The binder, a nanobody, covered a mixed surface on a DUF1851 domain-containing protein from Gammaproteobacteria: an acidic patch on the strands, a helical edge, and loops offering hydrophobic side chains and exposed backbone. All structures and binding effects described here were computed rather than measured, so however plausible, they remain predictions.

Target sequence: MKITWRELAIDISEESPDEILKEWRWLIPSGLSLRMVSALGDAFLENELGEIYWLDTGSAEISKIAASRAEFDTLRQTTNHADQWFSPMLVGDLLSSGKGLSHRECFSYKIPLTLGGSFSPENFKPTSVAVHFNTLGQIQKQVRDLPIGTKISSVKLGV

Starting binder sequence: QVQLVESGGGLVQPGGSLRLSCAASGFTFRKYNMTWVRQAPGKGPEWIATIGVGVIILYADSTKGRFTISRDNAKNTLYLQMTSLKPEDTALYYCARVGGGVYDLGYYDYRGPGTQVTVSS

Structure prediction before any mutation:
Amino acid sequence: MKITWRELAIDISEESPDEILKEWRWLIPSGLSLRMVSALGDAFLENELGEIYWLDTGSAEISKIAASRAEFDTLRQTTNHADQWFSPMLVGDLLSSGKGLSHRECFSYKIPLTLGGSFSPENFKPTSVAVHFNTLGQIQKQVRDLPIGTKISSVKLGV
Amino acid sequence: QVQLVESGGGLVQPGGSLRLSCAASGFTFRKYNMTWVRQAPGKGPEWIATIGVGVIILYADSTKGRFTISRDNAKNTLYLQMTSLKPEDTALYYCARVGGGVYDLGYYDYRGPGTQVTVSS
Repeated sequence: MKITWRELAIDISEESPDEILKEWRWLIPSGLSLRMVSALGDAFLENELGEIYWLDTGSAEISKIAASRAEFDTLRQTTNHADQWFSPMLVGDLLSSGKGLSHRECFSYKIPLTLGGSFSPENFKPTSVAVHFNTLGQIQKQVRDLPIGTKISSVKLGV
Repeated sequence: QVQLVESGGGLVQPGGSLRLSCAASGFTFRKYNMTWVRQAPGKGPEWIATIGVGVIILYADSTKGRFTISRDNAKNTLYLQMTSLKPEDTALYYCARVGGGVYDLGYYDYRGPGTQVTVSS
């Protein structure tokens, strides 16, 4: 299957950035603009200096990945960075399996990665972008505070 | 292209320590469950440890308490800290990417060529 930017990024024109990011404030500072959401439900954020950050909702990590919007746009056209940030092969596998996205949906985890889920097609389902970000933000906040070796059966999540 | 490249093996005396590294490239390392496996001459592969994306870490009974698996997602690197090494630990050690969930032991979709650890006087 041929994958383009139409498949790799979600149209966020109808999304409220504050609603998308509200459950992620424990990890990201305020003042970041939402620039892009990937098909796999990651966010790309811009600060006042024009620096670009990648919010990896699967791993619950944030990192600076470009010094400017122009640099980000250049880098994401390269194979290595497109693969790292957008996972085109995984998105292609999901679409080929008949898991299409409706308007304002992304692929979200059946089992969060931080709770032992796989980064593979069988662990994804179409989900509202807002639900994806809000639910994972709450889950990942609670998981991050757990001790190493915590048993999965003892995890209680407040949503 | 997925690549896993191990290093840090070598010759060490019994009771010694080694730290193995596994450099990962060609995939989003921090999203995958990762494992260490060893294979001694004339034996089948032996699972050593698995580290998940979050808090889950699993160890084989044979190395529990002596080996510590860890990862540095910023460096795309998996580690195995080995202490109190015994001649029985002599093996080829390789890292592998788990193809499924963290409990799917033995399901690896990519592995490295390995690094030799030899424990001898």

Residues were numbered sequentially along each chain, not by an antibody scheme. In the starting model, Arg30 of the binder's CDR1 formed salt bridges with target Asp56 and Glu61, and neighbouring Lys31 did so with target Asp42 and Asp56. In CDR2, Val55 lay against target Leu146 and Ile148 and shared a backbone hydrogen bond with target Gly149. CDR3 met the target at Gly116 and Ile152. Each step made one substitution in the parent sequence, meaning the best design up to that point.

The first step, V53G, removed a CDR2 side chain that rested against target Ser59, Leu113 and Thr114. Predicted stability was about the same, and the parent sequence was kept. Gly53 only grazed Leu113 and Thr114. Binder Asn33 gained a hydrogen bond to the target Gly116 backbone, while binder Thr28, Arg30 and Lys31 lost polar links to target Gln84, Glu61 and Asp56, respectively. The new bond may have offset some of these losses.

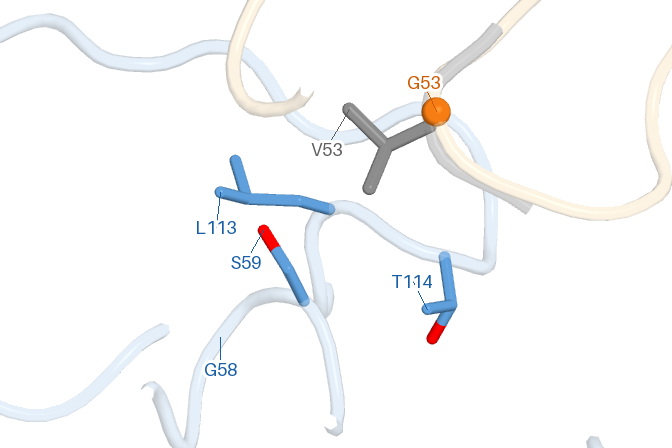
V53G beside target Gly58, Ser59, Leu113 and Thr114, with the old side chain in gray, the new residue in orange and the target residues in blue. These views use one predicted model apiece and draw its polar contacts as dashes; the text follows the consensus of the predictions, so the two can differ.

G100N added an amide side chain in CDR3, where Gly100 had made only faint contact with target Ser118. The substitution was predicted to destabilize the complex strongly. The variant could not be placed reliably on the target, so its contacts were unknown. Glycine may have been needed for its small size or for the backbone angles it allows.

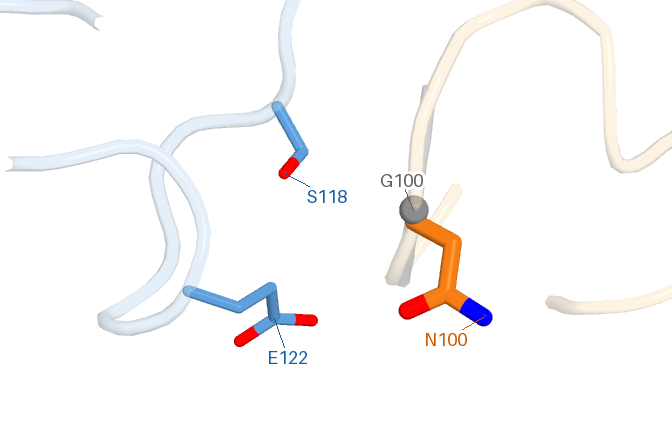
G100N with target Ser118 and Glu122.

V53N put a polar residue in place of the valine lying on target Ser59, Leu113 and Thr114. It left predicted stability essentially unchanged and was not adopted. Asn53 kept that packing and hydrogen-bonded to Ser59, and binder Asn33 bonded to the target Gly116 backbone. These gains were probably cancelled by the polar links that binder Thr28, Lys31 and Asn73 lost to target Gln84, Asp56 and Glu61, respectively.

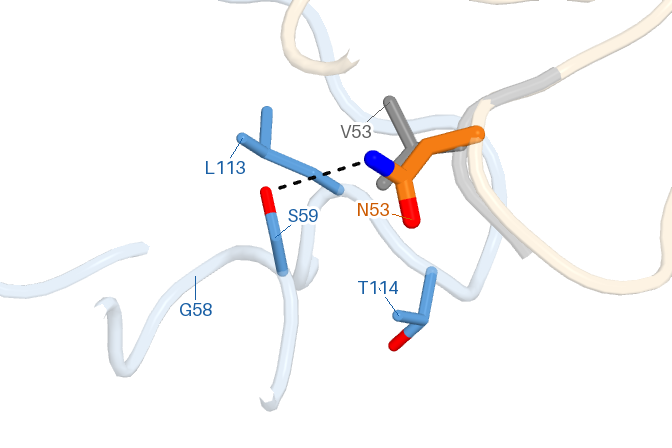
V53N among target Gly58, Ser59, Leu113 and Thr114.

V53W brought a large indole ring to the same contact with target Ser59, Leu113 and Thr114. Marked destabilization was predicted, and no dependable binding geometry emerged. The ring may have been difficult to accommodate in the space occupied by valine.

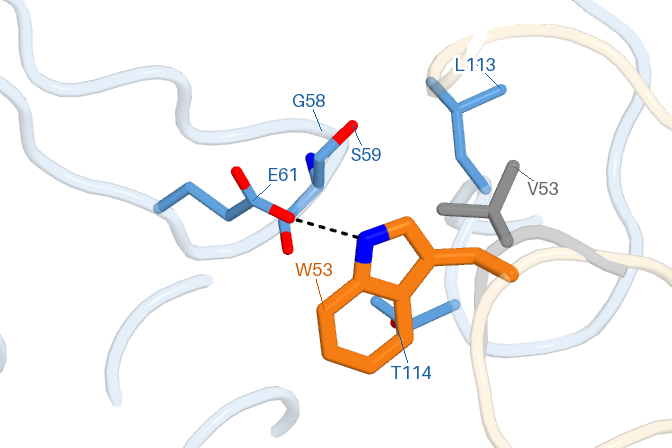
V53W with target Gly58, Ser59, Glu61, Leu113 and Thr114.

In CDR1, Y32D replaced a tyrosine that leaned on target Phe119. This was predicted to destabilize the complex greatly, and the binder's position became uncertain. Aspartate cannot reproduce the packing of one aromatic ring against another, and its charge may also have been unwelcome in a loop that faced target carboxylates.

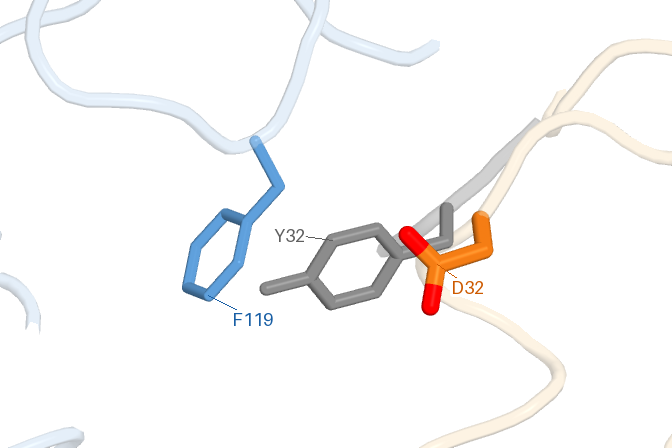
Y32D next to target Phe119.

G100L placed a hydrophobic side chain on the glycine that brushed target Ser118. The prediction was a large loss of stability, with no trustworthy arrangement of the two proteins. Because polar asparagine and nonpolar leucine fared alike, the constraint at binder position 100 was more likely space or loop conformation than polarity.

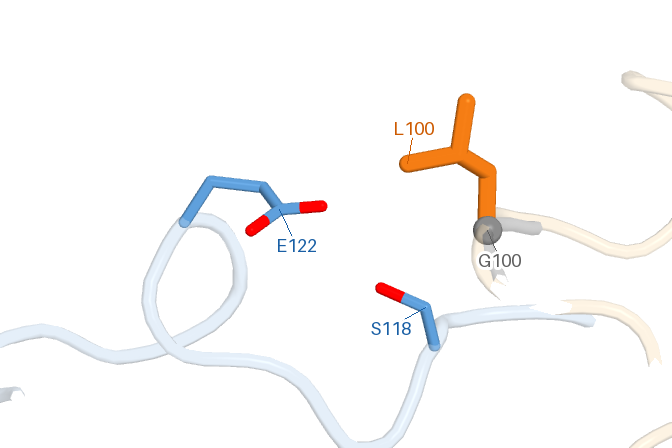
G100L near target Ser118 and Glu122.

T28A shortened a CDR1 threonine that contacted target Trp54 and hydrogen-bonded to the backbone of target Gln84. The substitution was predicted to stabilize the complex and entered the parent sequence. Ala28 sat against Gln84, and binder Lys31 gained packing with target Asp56. The smaller residue may have let CDR1 settle more closely on the acidic patch, outweighing the lost hydrogen bond.

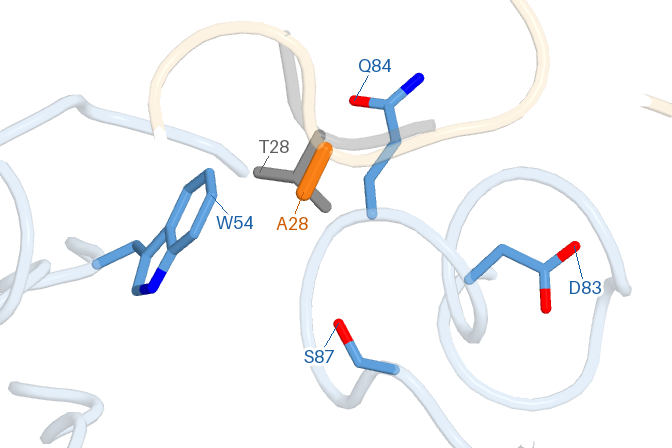
T28A with target Trp54, Asp83, Gln84 and Ser87.

In the parent sequence now carrying Ala28, V53A trimmed the valine touching target Ser59, Leu113 and Thr114 to a methyl side chain. The complex was predicted to be much less stable, and its geometry was unresolved. Lost packing alone was not a sufficient explanation, since glycine had been tolerated here, although in a binder that still had Thr28.

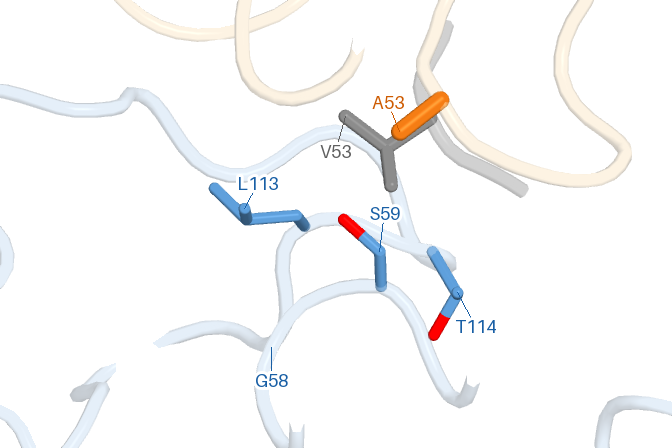
V53A beside target Gly58, Ser59, Leu113 and Thr114.

V53N was then made alongside Ala28, again altering the contact with target Ser59, Leu113 and Thr114. This time it was predicted to destabilize the complex strongly. Asn53 retained the packing and hydrogen-bonded to Ser59, as before. However, binder Lys31 traded packing on target Asp56 for Trp54, binder Arg30 lost a hydrogen bond to target Ser63, and binder Val55 lost contact with target Pro147. The effect of asparagine apparently depended on how the rest of the interface was seated.

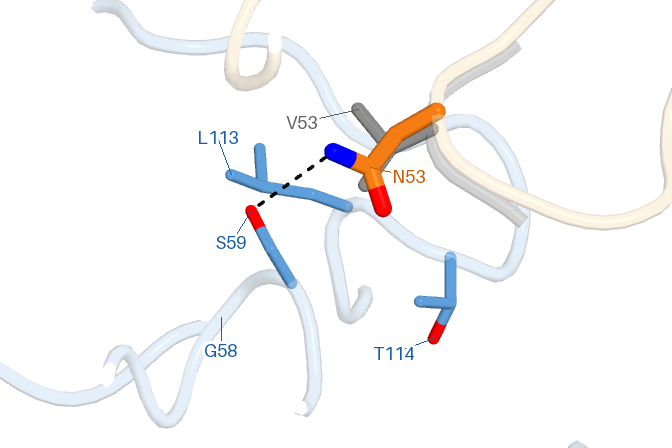
V53N with target Gly58, Ser59, Leu113 and Thr114.

With V53Q, a longer amide took over from the valine beside target Ser59, Leu113 and Thr114. Predicted stability fell sharply, and the model offered no reliable contacts. A flexible polar chain may have been a poor replacement for the compact, branched shape of valine.

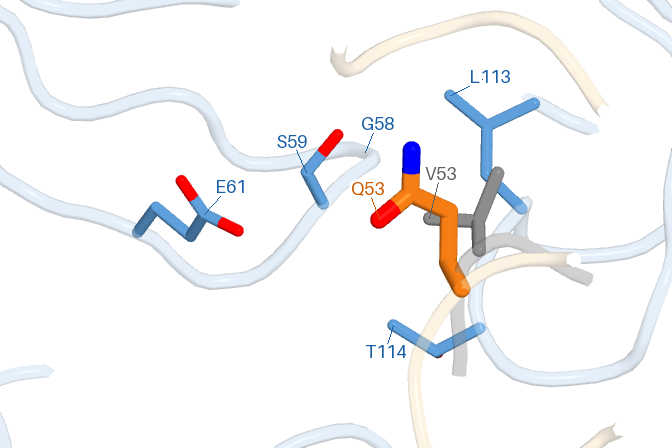
V53Q among target Gly58, Ser59, Glu61, Leu113 and Thr114.

V53M lengthened the side chain facing target Ser59, Leu113 and Thr114 while keeping it hydrophobic. It too was predicted to destabilize the complex severely, leaving the binding mode undetermined. Hydrophobicity alone therefore seemed insufficient, and no simple rule of size or polarity covered all the results at this position.

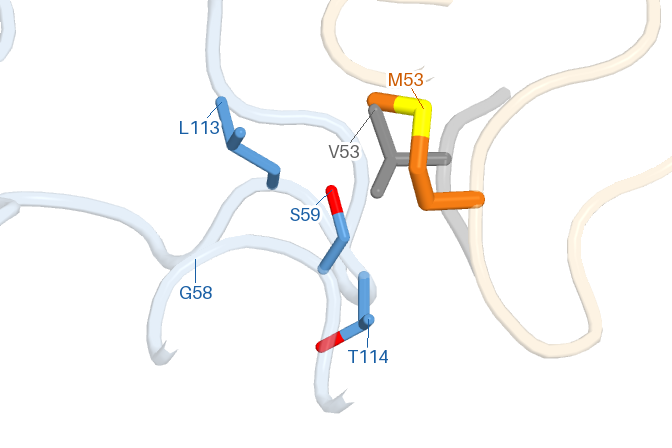
V53M next to target Gly58, Ser59, Leu113 and Thr114.

G101D introduced a carboxylate at a CDR3 glycine that skimmed target Gly116, Gly117 and Ser118. The predicted effect was neutral, so the parent sequence stood. Asp101 rested against Gly117, a contact that apparently brought little net benefit. This position seemed to have more room for a side chain than binder position 100.

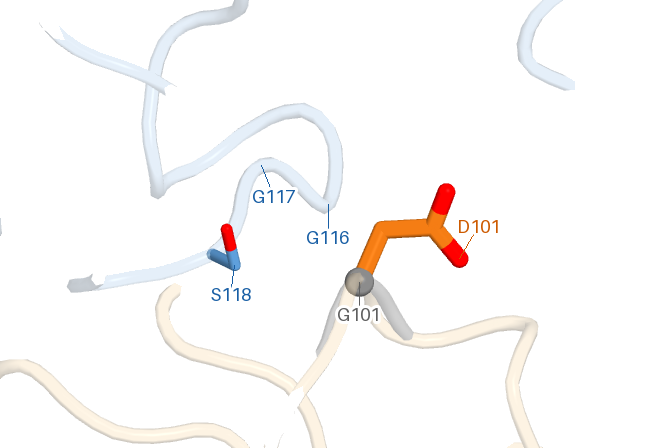
G101D alongside target Gly116, Gly117 and Ser118.

N33L exchanged a CDR1 asparagine, lightly touching target Gly116 and Gly117, for a nonpolar residue of similar size. A large destabilization was predicted. Leu33 made only glancing contact with Gly117, and binder Lys31 no longer packed against target Asp56. Leucine may have been ill suited to exposed backbone, to which asparagine had hydrogen-bonded in some earlier variants.

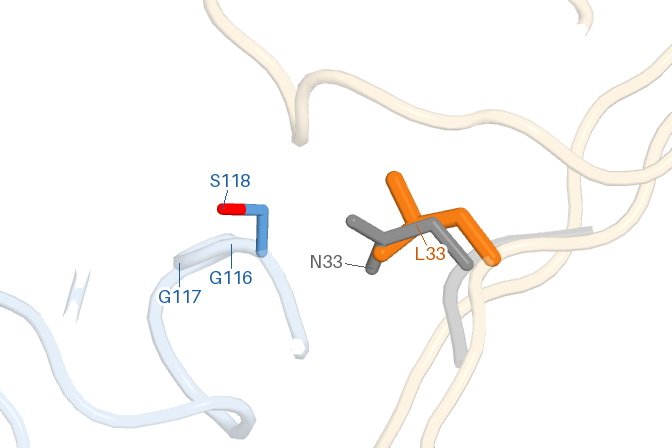
N33L with target Gly116, Gly117 and Ser118.

V102S altered a CDR3 valine that both packed against target Gly116 and shared a backbone hydrogen bond with it. The step was predicted to destabilize the complex greatly, and no credible placement was obtained. Serine has the same backbone groups, so the branched valine side chain may have mattered by covering Gly116 and holding the loop in a bonding conformation.

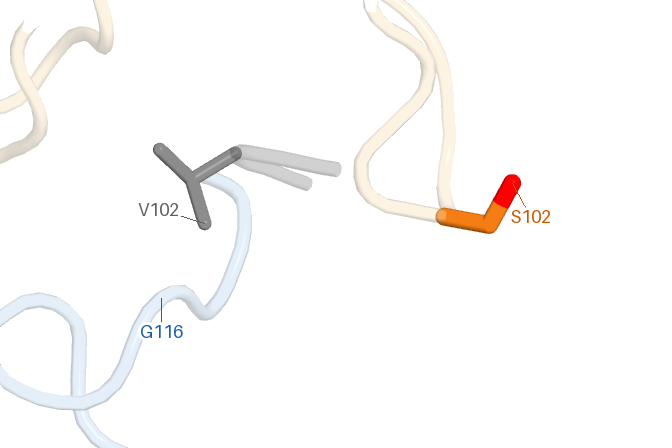
V102S near target Gly116, with the variant laid onto the pose of the parent sequence.

G26M added a long, sulfur-containing side chain to CDR1, where Gly26 had scarcely reached target Asp83. The complex was predicted to be stabilized, and Met26 joined Ala28 in the parent sequence. The methionine lay across target Thr79 and Asn80, and its backbone hydrogen-bonded to Asn80. Further hydrogen bonds appeared from binder Tyr32 to the target Phe119 backbone and from binder framework Asn76 to target Gln84. The gain probably came from extending the interface along the helical edge.

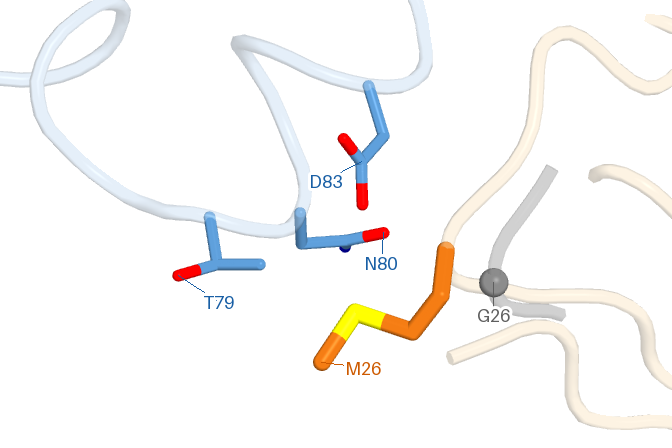
G26M beside target Thr79, Asn80 and Asp83.

In CDR2, I56E replaced an isoleucine resting on target Ile152 with a charged residue. It was predicted to stabilize the complex strongly and was carried forward. Glu56 packed against target Lys151 and Ile152 and hydrogen-bonded to the Ile152 backbone. Binder Val55 gained contact with target Thr150, while binder Tyr103 lost its packing on Ile152. Glutamate probably suited the site because its methylene groups preserved packing while its carboxylate satisfied a backbone amide. The positive charge of Lys151 may have helped, although no salt bridge was modelled.

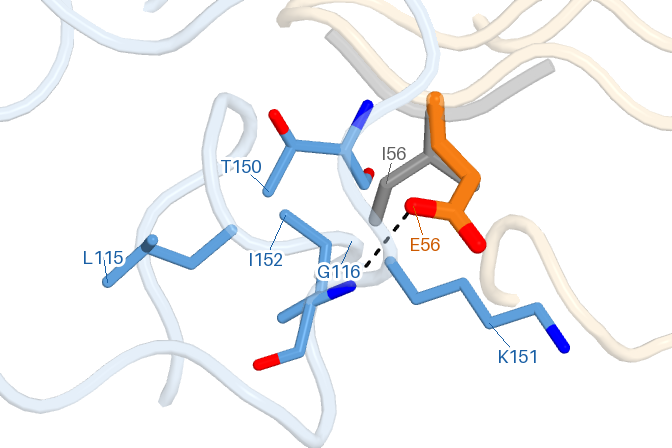
I56E with target Leu115, Gly116, Thr150, Lys151 and Ile152.

V102Q substituted a long polar side chain for the valine that engaged target Gly116 through packing and a backbone hydrogen bond. Destabilization was predicted, and the parent sequence was retained. Gln102 kept only marginal contact with Gly116, without the hydrogen bond, and binder Ile57 lost its packing on target Ile148. Together with the serine result, this suggested that valine helped seat CDR3 on the target loop.

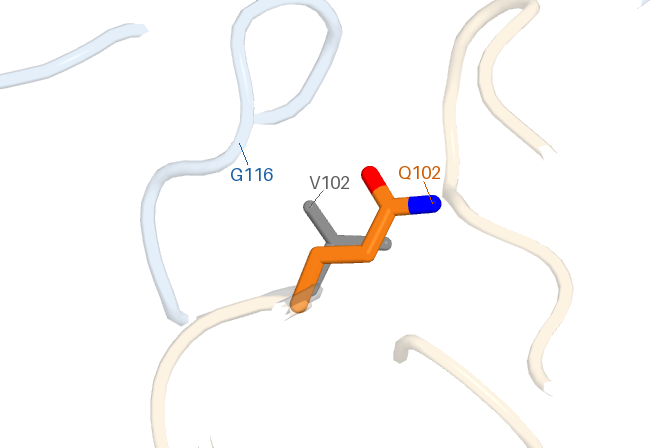
V102Q next to target Gly116.

The best design overall was G26M/T28A/I56E, which was predicted to form a far more stable complex than the starting binder and had a confidently modelled interface.

Final binder sequence: QVQLVESGGGLVQPGGSLRLSCAASMFAFRKYNMTWVRQAPGKGPEWIATIGVGVEILYADSTKGRFTISRDNAKNTLYLQMTSLKPEDTALYYCARVGGGVYDLGYYDYRGPGTQVTVSS

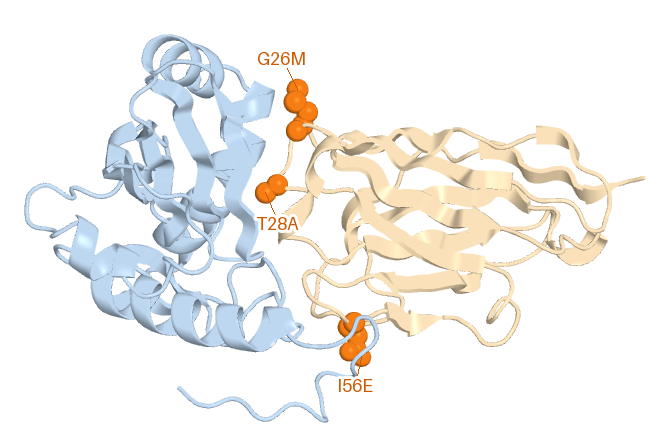
The whole final complex, with the target in pale blue, the binder in pale orange and the G26M/T28A/I56E side chains as orange spheres.

Taken together, the predictions favored a binder that matched each part of this surface separately. On the acidic patch, binder Arg30 and Lys31 supplied positive charge to target Asp42, Asp56 and Glu61, although neither was tested by substitution. At the helical edge, the preference was for a long hydrophobic residue at binder position 26 and a small one at 28, while target Phe119 was better served by aromatic Tyr32 than by aspartate. Along the target loop from Leu146 to Ile152, binder Val55 and Ile57 provided hydrophobic packing, and the largest predicted gain came from glutamate at position 56, which could both pack and accept a backbone hydrogen bond.

Against the target loop from Leu113 to Ser118, the predictions favored keeping compact valines at binder positions 53 and 102, polar asparagine at 33 and glycine at 100. They argued against long or bulky residues at 53, where even small replacements were neutral at best, and against polar replacements at 102, leucine at 33 and added side chains at 100. New contacts tended to improve predicted binding when the CDR1 links to the acidic patch were preserved as well.